How does a protein get a grip on a patch of strands and loops where acidic side chains, bare glycines and a few oily residues lie side by side? Polar groups give up water reluctantly, while hydrophobic ones need a partner of matching shape. This is the problem that a bacterial PepSY domain-containing protein sets for a nanobody.

The target's sequence: MSDSDTSSDNKVTRSNVIDKVEAYEGHPLDTDTYTFKEPEQNEDGDWGFSILDKEGNLEGSYIVTSDGEVTKYDENGGEIE

The starting nanobody: DVQLQESGGGLVQAGGSLRLSCAASGSISEFNSLGWWRQAPGKEREFVARIVGRIIEYLADSVKGRFTISIDSAENTLALQMNRLKPEDTAVYYCFAERGSKYWGQGTQVTVSS

Predicted structure:
Amino acid sequence: MSDSDTSSDNKVTRSNVIDKVEAYEGHPLDTDTYTFKEPEQNEDGDWGFSILDKEGNLEGSYIVTSDGEVTKYDENGGEIE
Amino acid sequence: DVQLQESGGGLVQAGGSLRLSCAASGSISEFNSLGWWRQAPGKEREFVARIVGRIIEYLADSVKGRFTISIDSAENTLALQMNRLKPEDTAVYYCFAERGSKYWGQGTQVTVSS
């Protein structure tokens, strides 16, 4: 028996990193209120992108590990639970 | 046991530039967050710049457009490039690293003369 939803590879890619963040939040990202920058990847395979308000001020960010673990950060780079 | 050591401070005229470096005793890639704070005499330590996940750069409003934070993985160092320096940038600059615990360097003096 296989269950592709729960036993599938959780590898994060450019094509699915936003989906991982939306699953973490439990809702779609609010692009009416915020601008979300293009995701970038570091040398260890983690992904990250910034949350900006519509005036360009940094409101926070997300880091998504290559295994799919999401961490959200506030406007000063402090981790949010 | 994490040890952080800053370098690159000194005396510079207003409008000039300095590049600070911070060497870490362990792999710099193991920290969730790396950054720089500064403290002028008689003032509280204040945030200057932070990089999260080696991707997301945060800069204090007072230094945006003038300072750049970066990581050199090959040299295992965190850097702060400071351009168009002003006398109000005069302070001791501290390297900061975080992975659960917070770690601070000993500080390097930056003095900007008018």

All structures and effects here come from computation, not experiment. Residues are numbered sequentially along each chain, without an antibody scheme. Target residues are always called so, and all others belong to the nanobody. At the start, the nanobody meets the target mainly through its CDR2 loop, with framework Ser73 adding a hydrogen bond to target Glu43. Each round makes an edit to the reference, the best design so far.

Round 1. Arg50 rests on target Gly77 and hydrogen-bonds to its backbone. What does Arg50→Lys do?

Result: It scores below the reference, and no reliable pose emerges. Lysine keeps the positive charge, so arginine's flat, hydrogen-bonding guanidinium group probably matters more than charge alone.

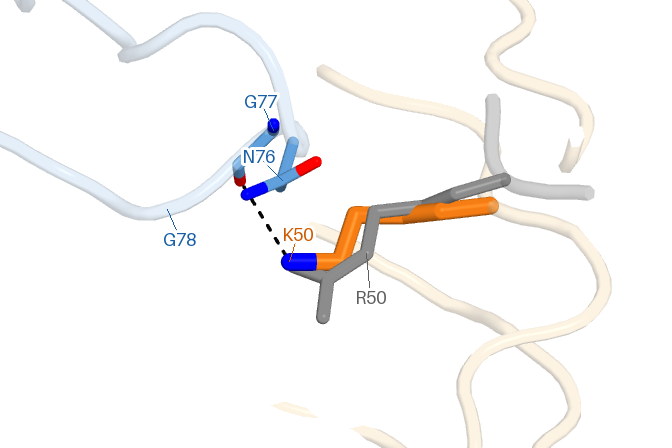
Arg50→Lys, with the old side chain in gray, the new one in orange, and target Asn76, Gly77 and Gly78 in blue. These views use one predicted model apiece and draw its polar contacts as dashes; some don't hold up in repeat predictions, and the text doesn't count them.

Round 2. Tyr58 lies against target Leu58, Glu75, Asn76 and Gly77, and hydrogen-bonds to target Ser61 and the backbone of target Asp74. How does Tyr58→Met fare?

Result: Predicted affinity is far lower. The variant cannot be placed with confidence, so the cause is uncertain, but a flexible, unbranched chain may sit poorly against this target loop.

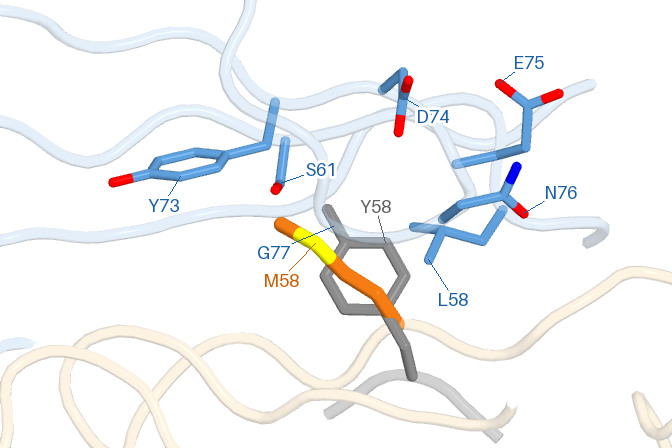
Tyr58→Met near target Leu58, Ser61 and Asn76.

Round 3. Ile55 nestles among target Glu40, Asn42, Trp47, Gly48 and Ile63. What happens when Ile55→Leu moves its branch point?

Result: The edit is predicted to be harmless but no gain, so isoleucine stays. Leucine keeps target Glu40, Asn42 and Trp47 and loses the others, while Tyr58 gains a hydrogen bond to the backbone of target Ser61. The site seems to tolerate reshaping at equal volume.

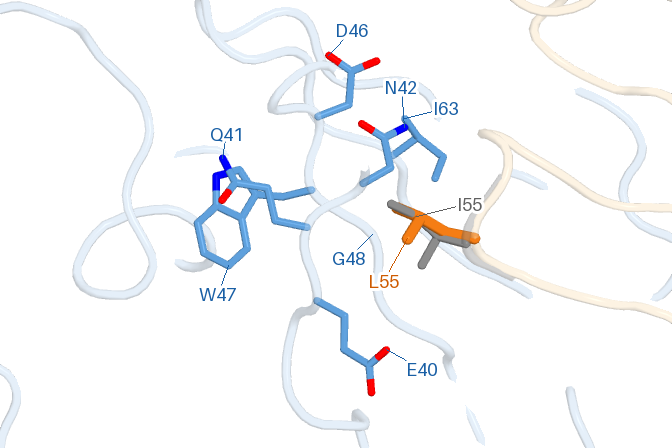
Ile55→Leu among target Glu40, Asn42, Trp47 and Gly48.

Round 4. Ile56 covers target Gly48, Phe49 and Ser61. What comes of removing a carbon with Ile56→Val?

Result: The variant scores level with the reference, which stands. Valine still meets target Phe49 and Ser61 but leaves target Gly48, and Tyr58 gains a hydrogen bond to the backbone of target Ser61. A smaller branched hydrophobe apparently suffices.

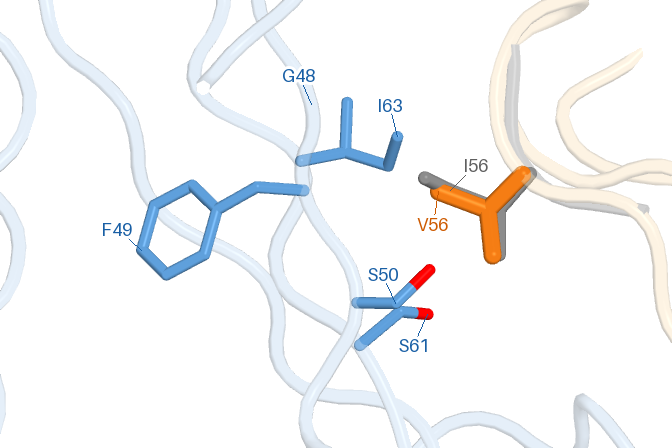
Ile56→Val beside target Gly48, Phe49 and Ser61.

Round 5. Val52 touches target Ile63, Tyr73 and Gly77. What is the effect of Val52→Glu?

Result: It is expected to hurt badly, and yields no dependable pose. A carboxylate would probably have to shed water against a largely nonpolar patch, on a target that is already acidic.

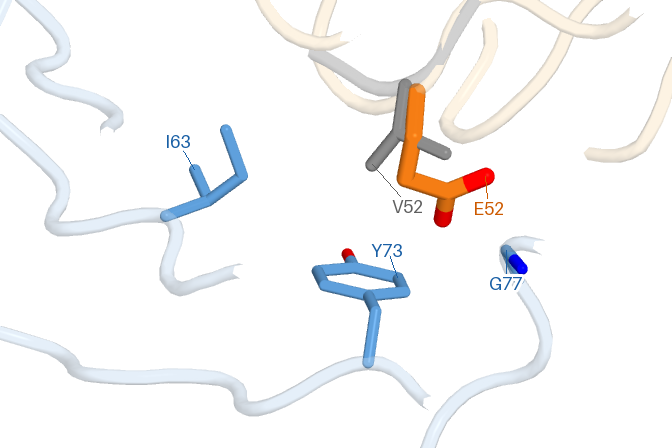
Val52→Glu laid onto the earlier design's pose, with target Ile63, Tyr73 and Gly77.

Round 6. Arg54 forms a salt bridge with target Asp44. How does Arg54→Asn compare?

Result: Predicted affinity is lower, and the binding geometry is uncertain. Short, neutral asparagine cannot form a salt bridge, which is the likely cost.

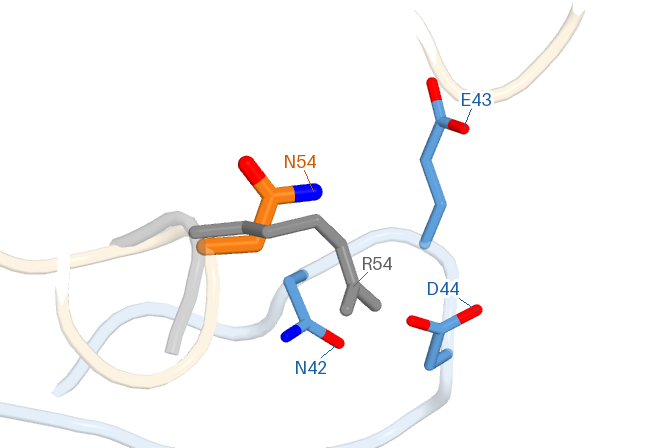
Arg54→Asn near target Asn42, Glu43 and Asp44.

Round 7. Ile55 contacts target Glu40, Asn42, Trp47, Gly48 and Ile63. What if Ile55→Phe puts a ring there?

Result: The design scores far below the reference. There is no trustworthy pose to inspect, but since leucine is tolerated, the ring's size and rigidity are plausible culprits.

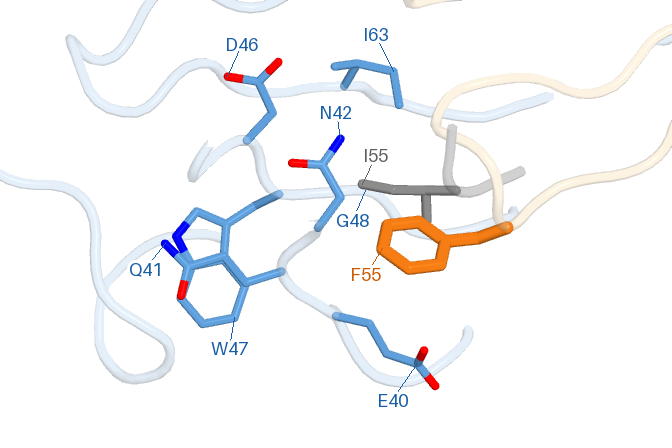
Ile55→Phe with target Glu40, Asn42, Trp47 and Ile63.

Round 8. Gly53 hydrogen-bonds through its backbone to target Asn42. What follows from giving it a side chain with Gly53→Tyr?

Result: The edit is expected to help, and the variant becomes the reference. The backbone bond survives, and the ring lies against target Asp46, Ile63 and Thr65. Elsewhere, framework Phe47 reaches target Asn76 and Ile55 loses touch with target Glu40. The gain probably comes from covering surface that glycine leaves open.

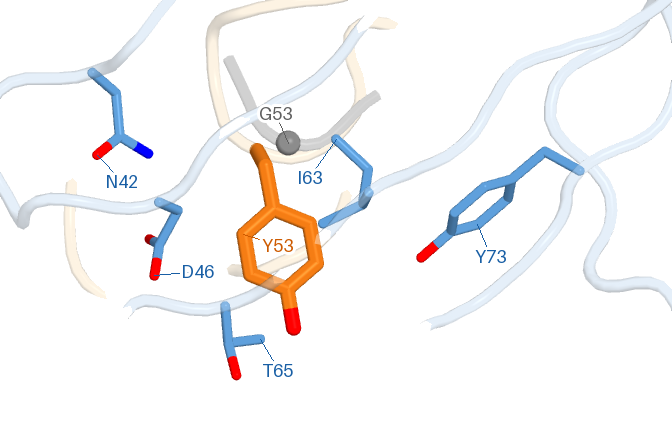
Gly53→Tyr beside target Asn42, Asp46, Ile63 and Thr65.

Round 9. Val52 now sits against target Ile63 and Tyr73. What does lengthening it with Val52→Leu do?

Result: Predicted affinity is higher, and the edit is carried forward alongside Tyr53. Leucine itself touches only target Tyr73. However, Ile55 trades target Ile63 for target Glu40, and Tyr58 picks up a hydrogen bond to the backbone of target Asp74, so the benefit may lie in how the whole loop settles.

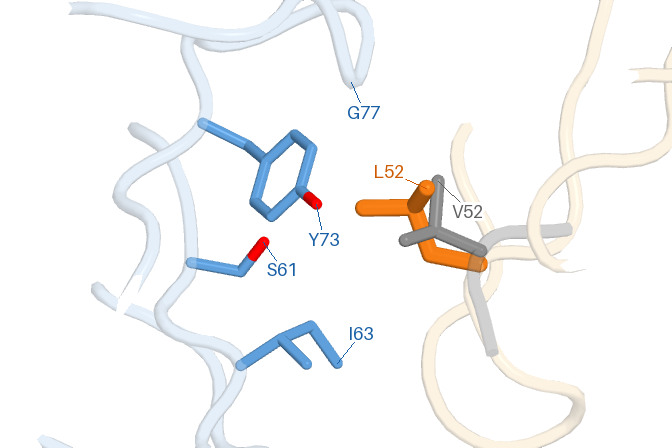
Val52→Leu near target Ile63, Tyr73 and Gly77.

Round 10. In this reference, Ile55 meets target Glu40, Gln41, Asn42, Trp47 and Gly48. How does Ile55→Phe fare in the new setting?

Result: It is predicted to be very harmful here too. The ring keeps target Asn42, Trp47 and Gly48 but loses target Glu40 and Gln41, although Ile56 gains target Ile63. A large loss in both settings suggests that the ring fits this spot poorly.

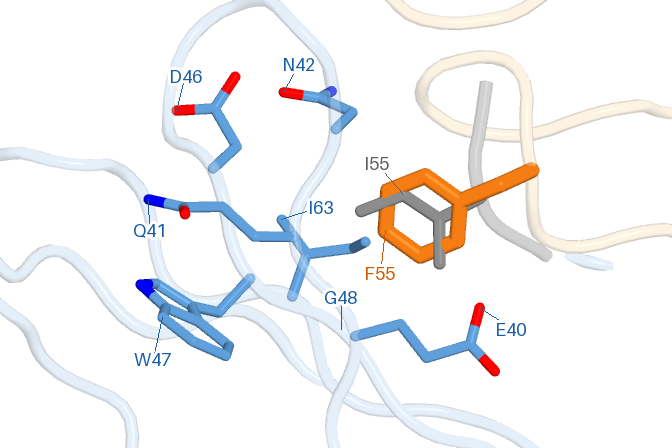
Ile55→Phe among target Glu40, Gln41, Asn42 and Trp47.

Round 11. Ile56 still lies on target Gly48, Phe49 and Ser61. What happens with Ile56→Glu?

Result: Predicted affinity is much lower. Glutamate stays against target Phe49 and Ser61 and hydrogen-bonds to target Ser50 and the backbone of target Phe49, while Tyr58 loses its bond to target Asp74. The new hydrogen bonds probably cannot repay the cost of partly burying a charge.

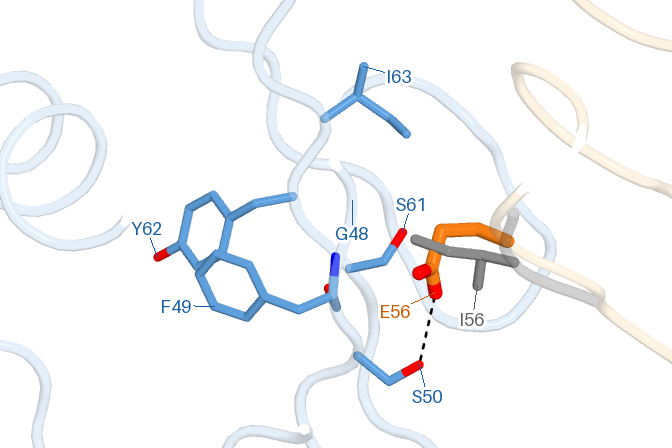
Ile56→Glu beside target Phe49, Ser50 and Ser61.

Round 12. Leu52 leans on target Tyr73. Where does Leu52→Glu leave the design?

Result: It scores far below the reference, with no credible pose. Glutamate fares badly whether it replaces valine or leucine, which points to a need for nonpolar contact here.

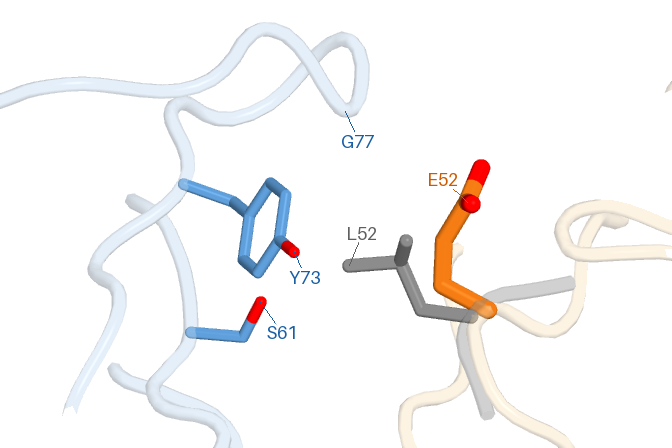
Leu52→Glu with target Ser61, Tyr73 and Gly77.

Round 13. What does Ile56→Thr do, bringing a hydroxyl to where isoleucine meets target Gly48, Phe49 and Ser61?

Result: The edit is expected to hurt. Threonine touches the same residues, though the bond from Tyr58 to target Asp74 disappears. Similarly shaped valine is harmless in an earlier reference, so polarity is the likelier problem than size.

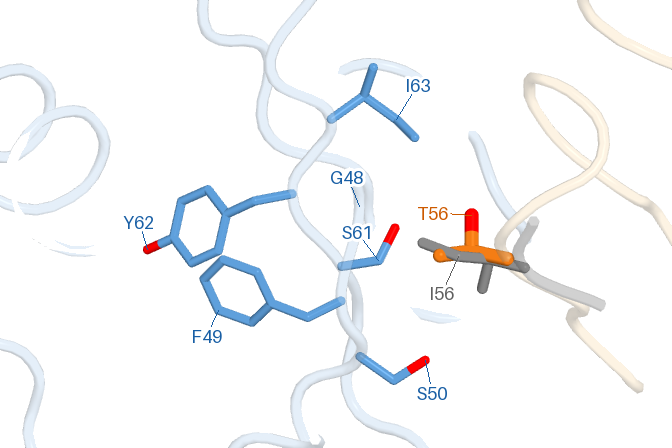
Ile56→Thr near target Gly48, Phe49 and Ser61.

Round 14. Arg50 now hydrogen-bonds to the backbones of target Asn76 and Gly77 and rests on the latter. What comes of Arg50→Tyr?

Result: Predicted affinity is lower. Tyrosine lies against target Leu58, Asn76 and Gly77 but makes neither hydrogen bond. Taken with the lysine edit, this suggests that arginine's hold on the backbone is hard to replace.

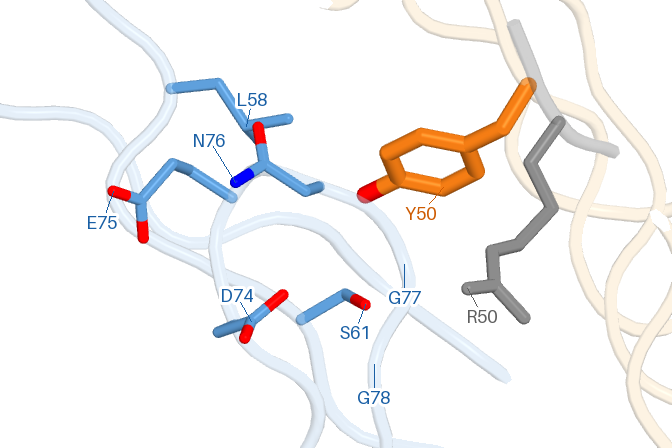
Arg50→Tyr beside target Leu58, Asn76 and Gly77.

Round 15. With Leu52 against target Tyr73, how does the similarly sized Leu52→Met compare?

Result: Methionine scores below leucine. It also touches target Tyr73, but Tyr58 loses its bond to target Asp74. A more flexible chain may brace the loop less well.

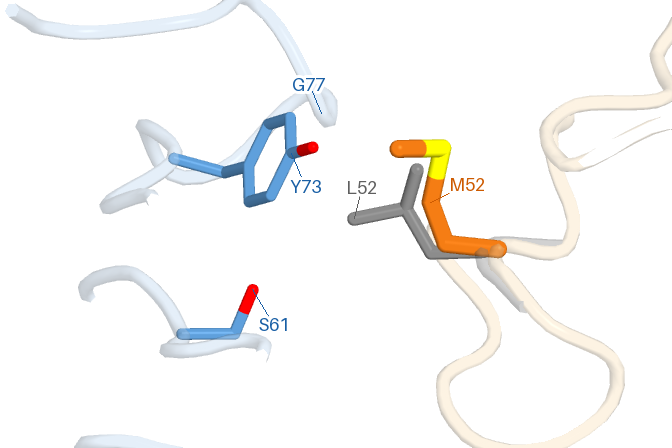
Leu52→Met near target Ser61, Tyr73 and Gly77.

Round 16. Leu52's partner, target Tyr73, is aromatic. What if Leu52→Phe sets another ring beside it?

Result: The edit is predicted to be very harmful. Phenylalanine reaches target Ile63, Tyr73 and Gly77, and Arg54 comes against target Glu43, while Tyr58 loses its bond to target Asp74. These contacts do not explain so large a drop, though the added bulk may strain the loop's fit.

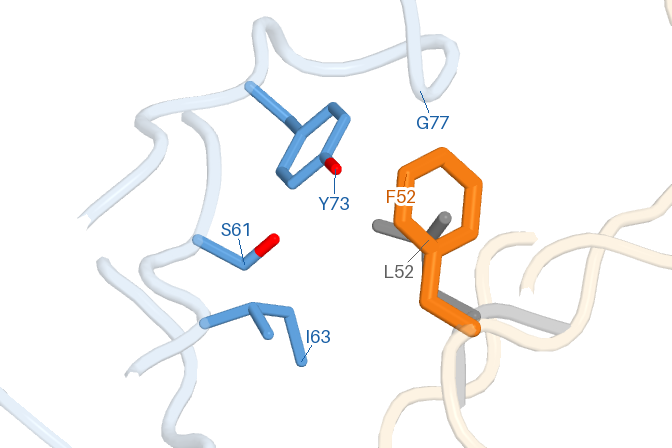
Leu52→Phe among target Ile63, Tyr73 and Gly77.

Round 17. What is the effect of Leu52→Tyr, which puts a hydroxyl-bearing ring where leucine touches target Tyr73?

Result: Predicted affinity is far lower, and the complex cannot be modelled with confidence. Together with phenylalanine, this suggests that aromatic rings are too bulky for the position.

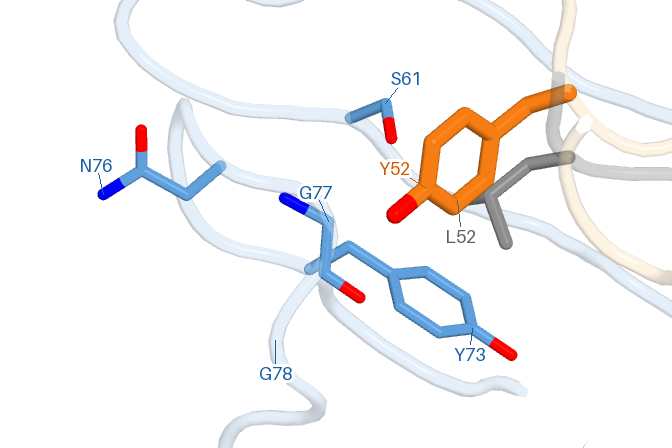
Leu52→Tyr with target Ser61, Tyr73 and Gly77.

Round 18. Tyr53 covers target Asp46, Ile63 and Thr65, with its backbone bonded to target Asn42. How does Tyr53→Leu fare?

Result: It is expected to hurt severely, and leaves the pose in doubt. Hydrophobic bulk alone seems insufficient. A flat ring with a polar tip may suit this partly polar surface better.

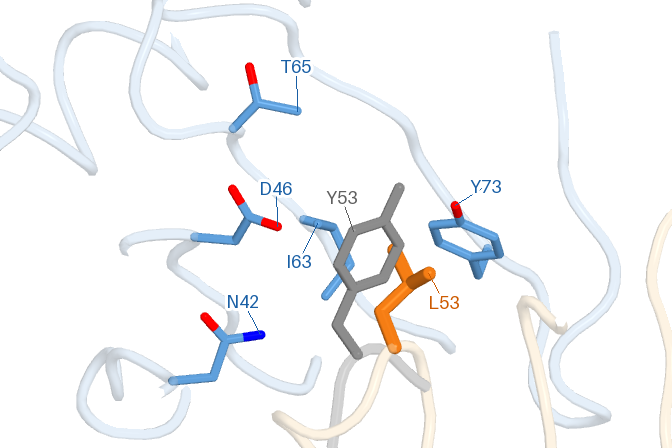
Tyr53→Leu near target Asn42, Asp46, Ile63 and Thr65.

Round 19. Tyr58 now touches target Leu58, Gly60, Glu75, Asn76 and Gly77, and hydrogen-bonds to target Ser61 and the backbones of target Ser61 and Asp74. What does Tyr58→Ile do?

Result: The variant scores above the reference and replaces it. Isoleucine touches only target Leu58 and Asn76 and makes none of those hydrogen bonds, so the contacts do not account for the gain. A compact, branched chain may fit with less strain than tyrosine and less flexibility than methionine, although methionine's result comes from a different reference.

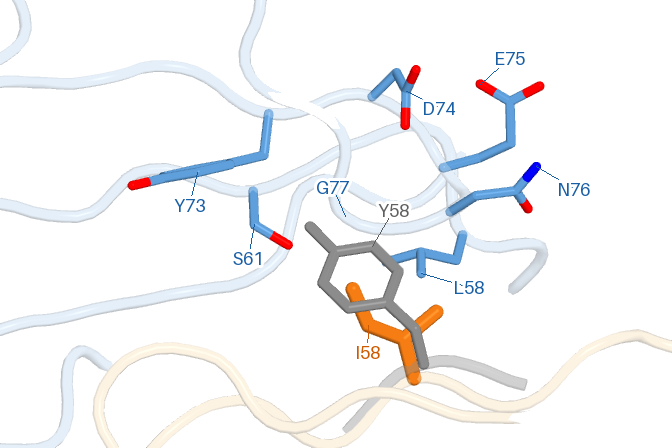
Tyr58→Ile beside target Leu58, Ser61 and Asn76.

The best design overall is Val52→Leu/Gly53→Tyr/Tyr58→Ile. Its predicted affinity is far higher than that of the starting nanobody, and its interface is modelled with confidence.

Its sequence: DVQLQESGGGLVQAGGSLRLSCAASGSISEFNSLGWWRQAPGKEREFVARILYRIIEILADSVKGRFTISIDSAENTLALQMNRLKPEDTAVYYCFAERGSKYWGQGTQVTVSS

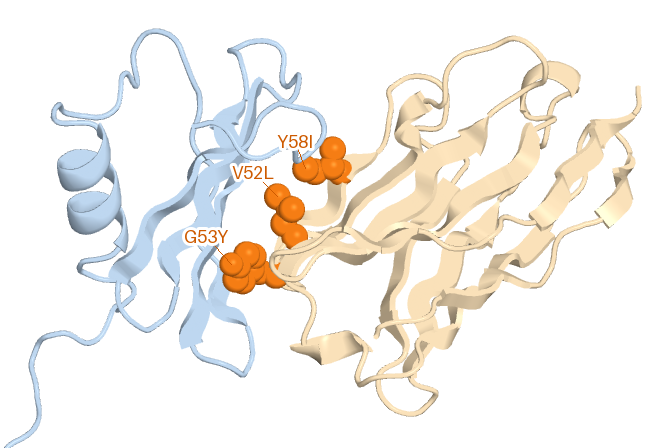
The whole final complex, with the target in pale blue, the nanobody in pale orange, and the side chains from Val52→Leu/Gly53→Tyr/Tyr58→Ile as orange spheres.

What does this target want from a binder? The predictions favor a CDR2 loop that combines branched, nonpolar side chains with well-placed arginines. Arg50 holds the backbone of target Asn76 and Gly77, with framework Phe47 also touching target Asn76, and Arg54 forms salt bridges with target Glu43 and Asp44. Position 53 does best with tyrosine, spread over target Asp46, Ile63 and Thr65.

The favored nonpolar residues are modest in size: leucine at 52 against target Tyr73, isoleucine or leucine at 55 by target Asn42 and Trp47, isoleucine or valine at 56 over target Phe49 and Ser61, and isoleucine at 58 against target Leu58 and Asn76.

The predictions disfavor aromatic rings at 52 and 55, glutamate at 52 and 56, threonine at 56, methionine at 52 and 58, leucine at 53, and each replacement tried for the arginines. On this surface, they reward a side chain of suitable shape and polarity more reliably than one that simply adds contacts or hydrogen bonds.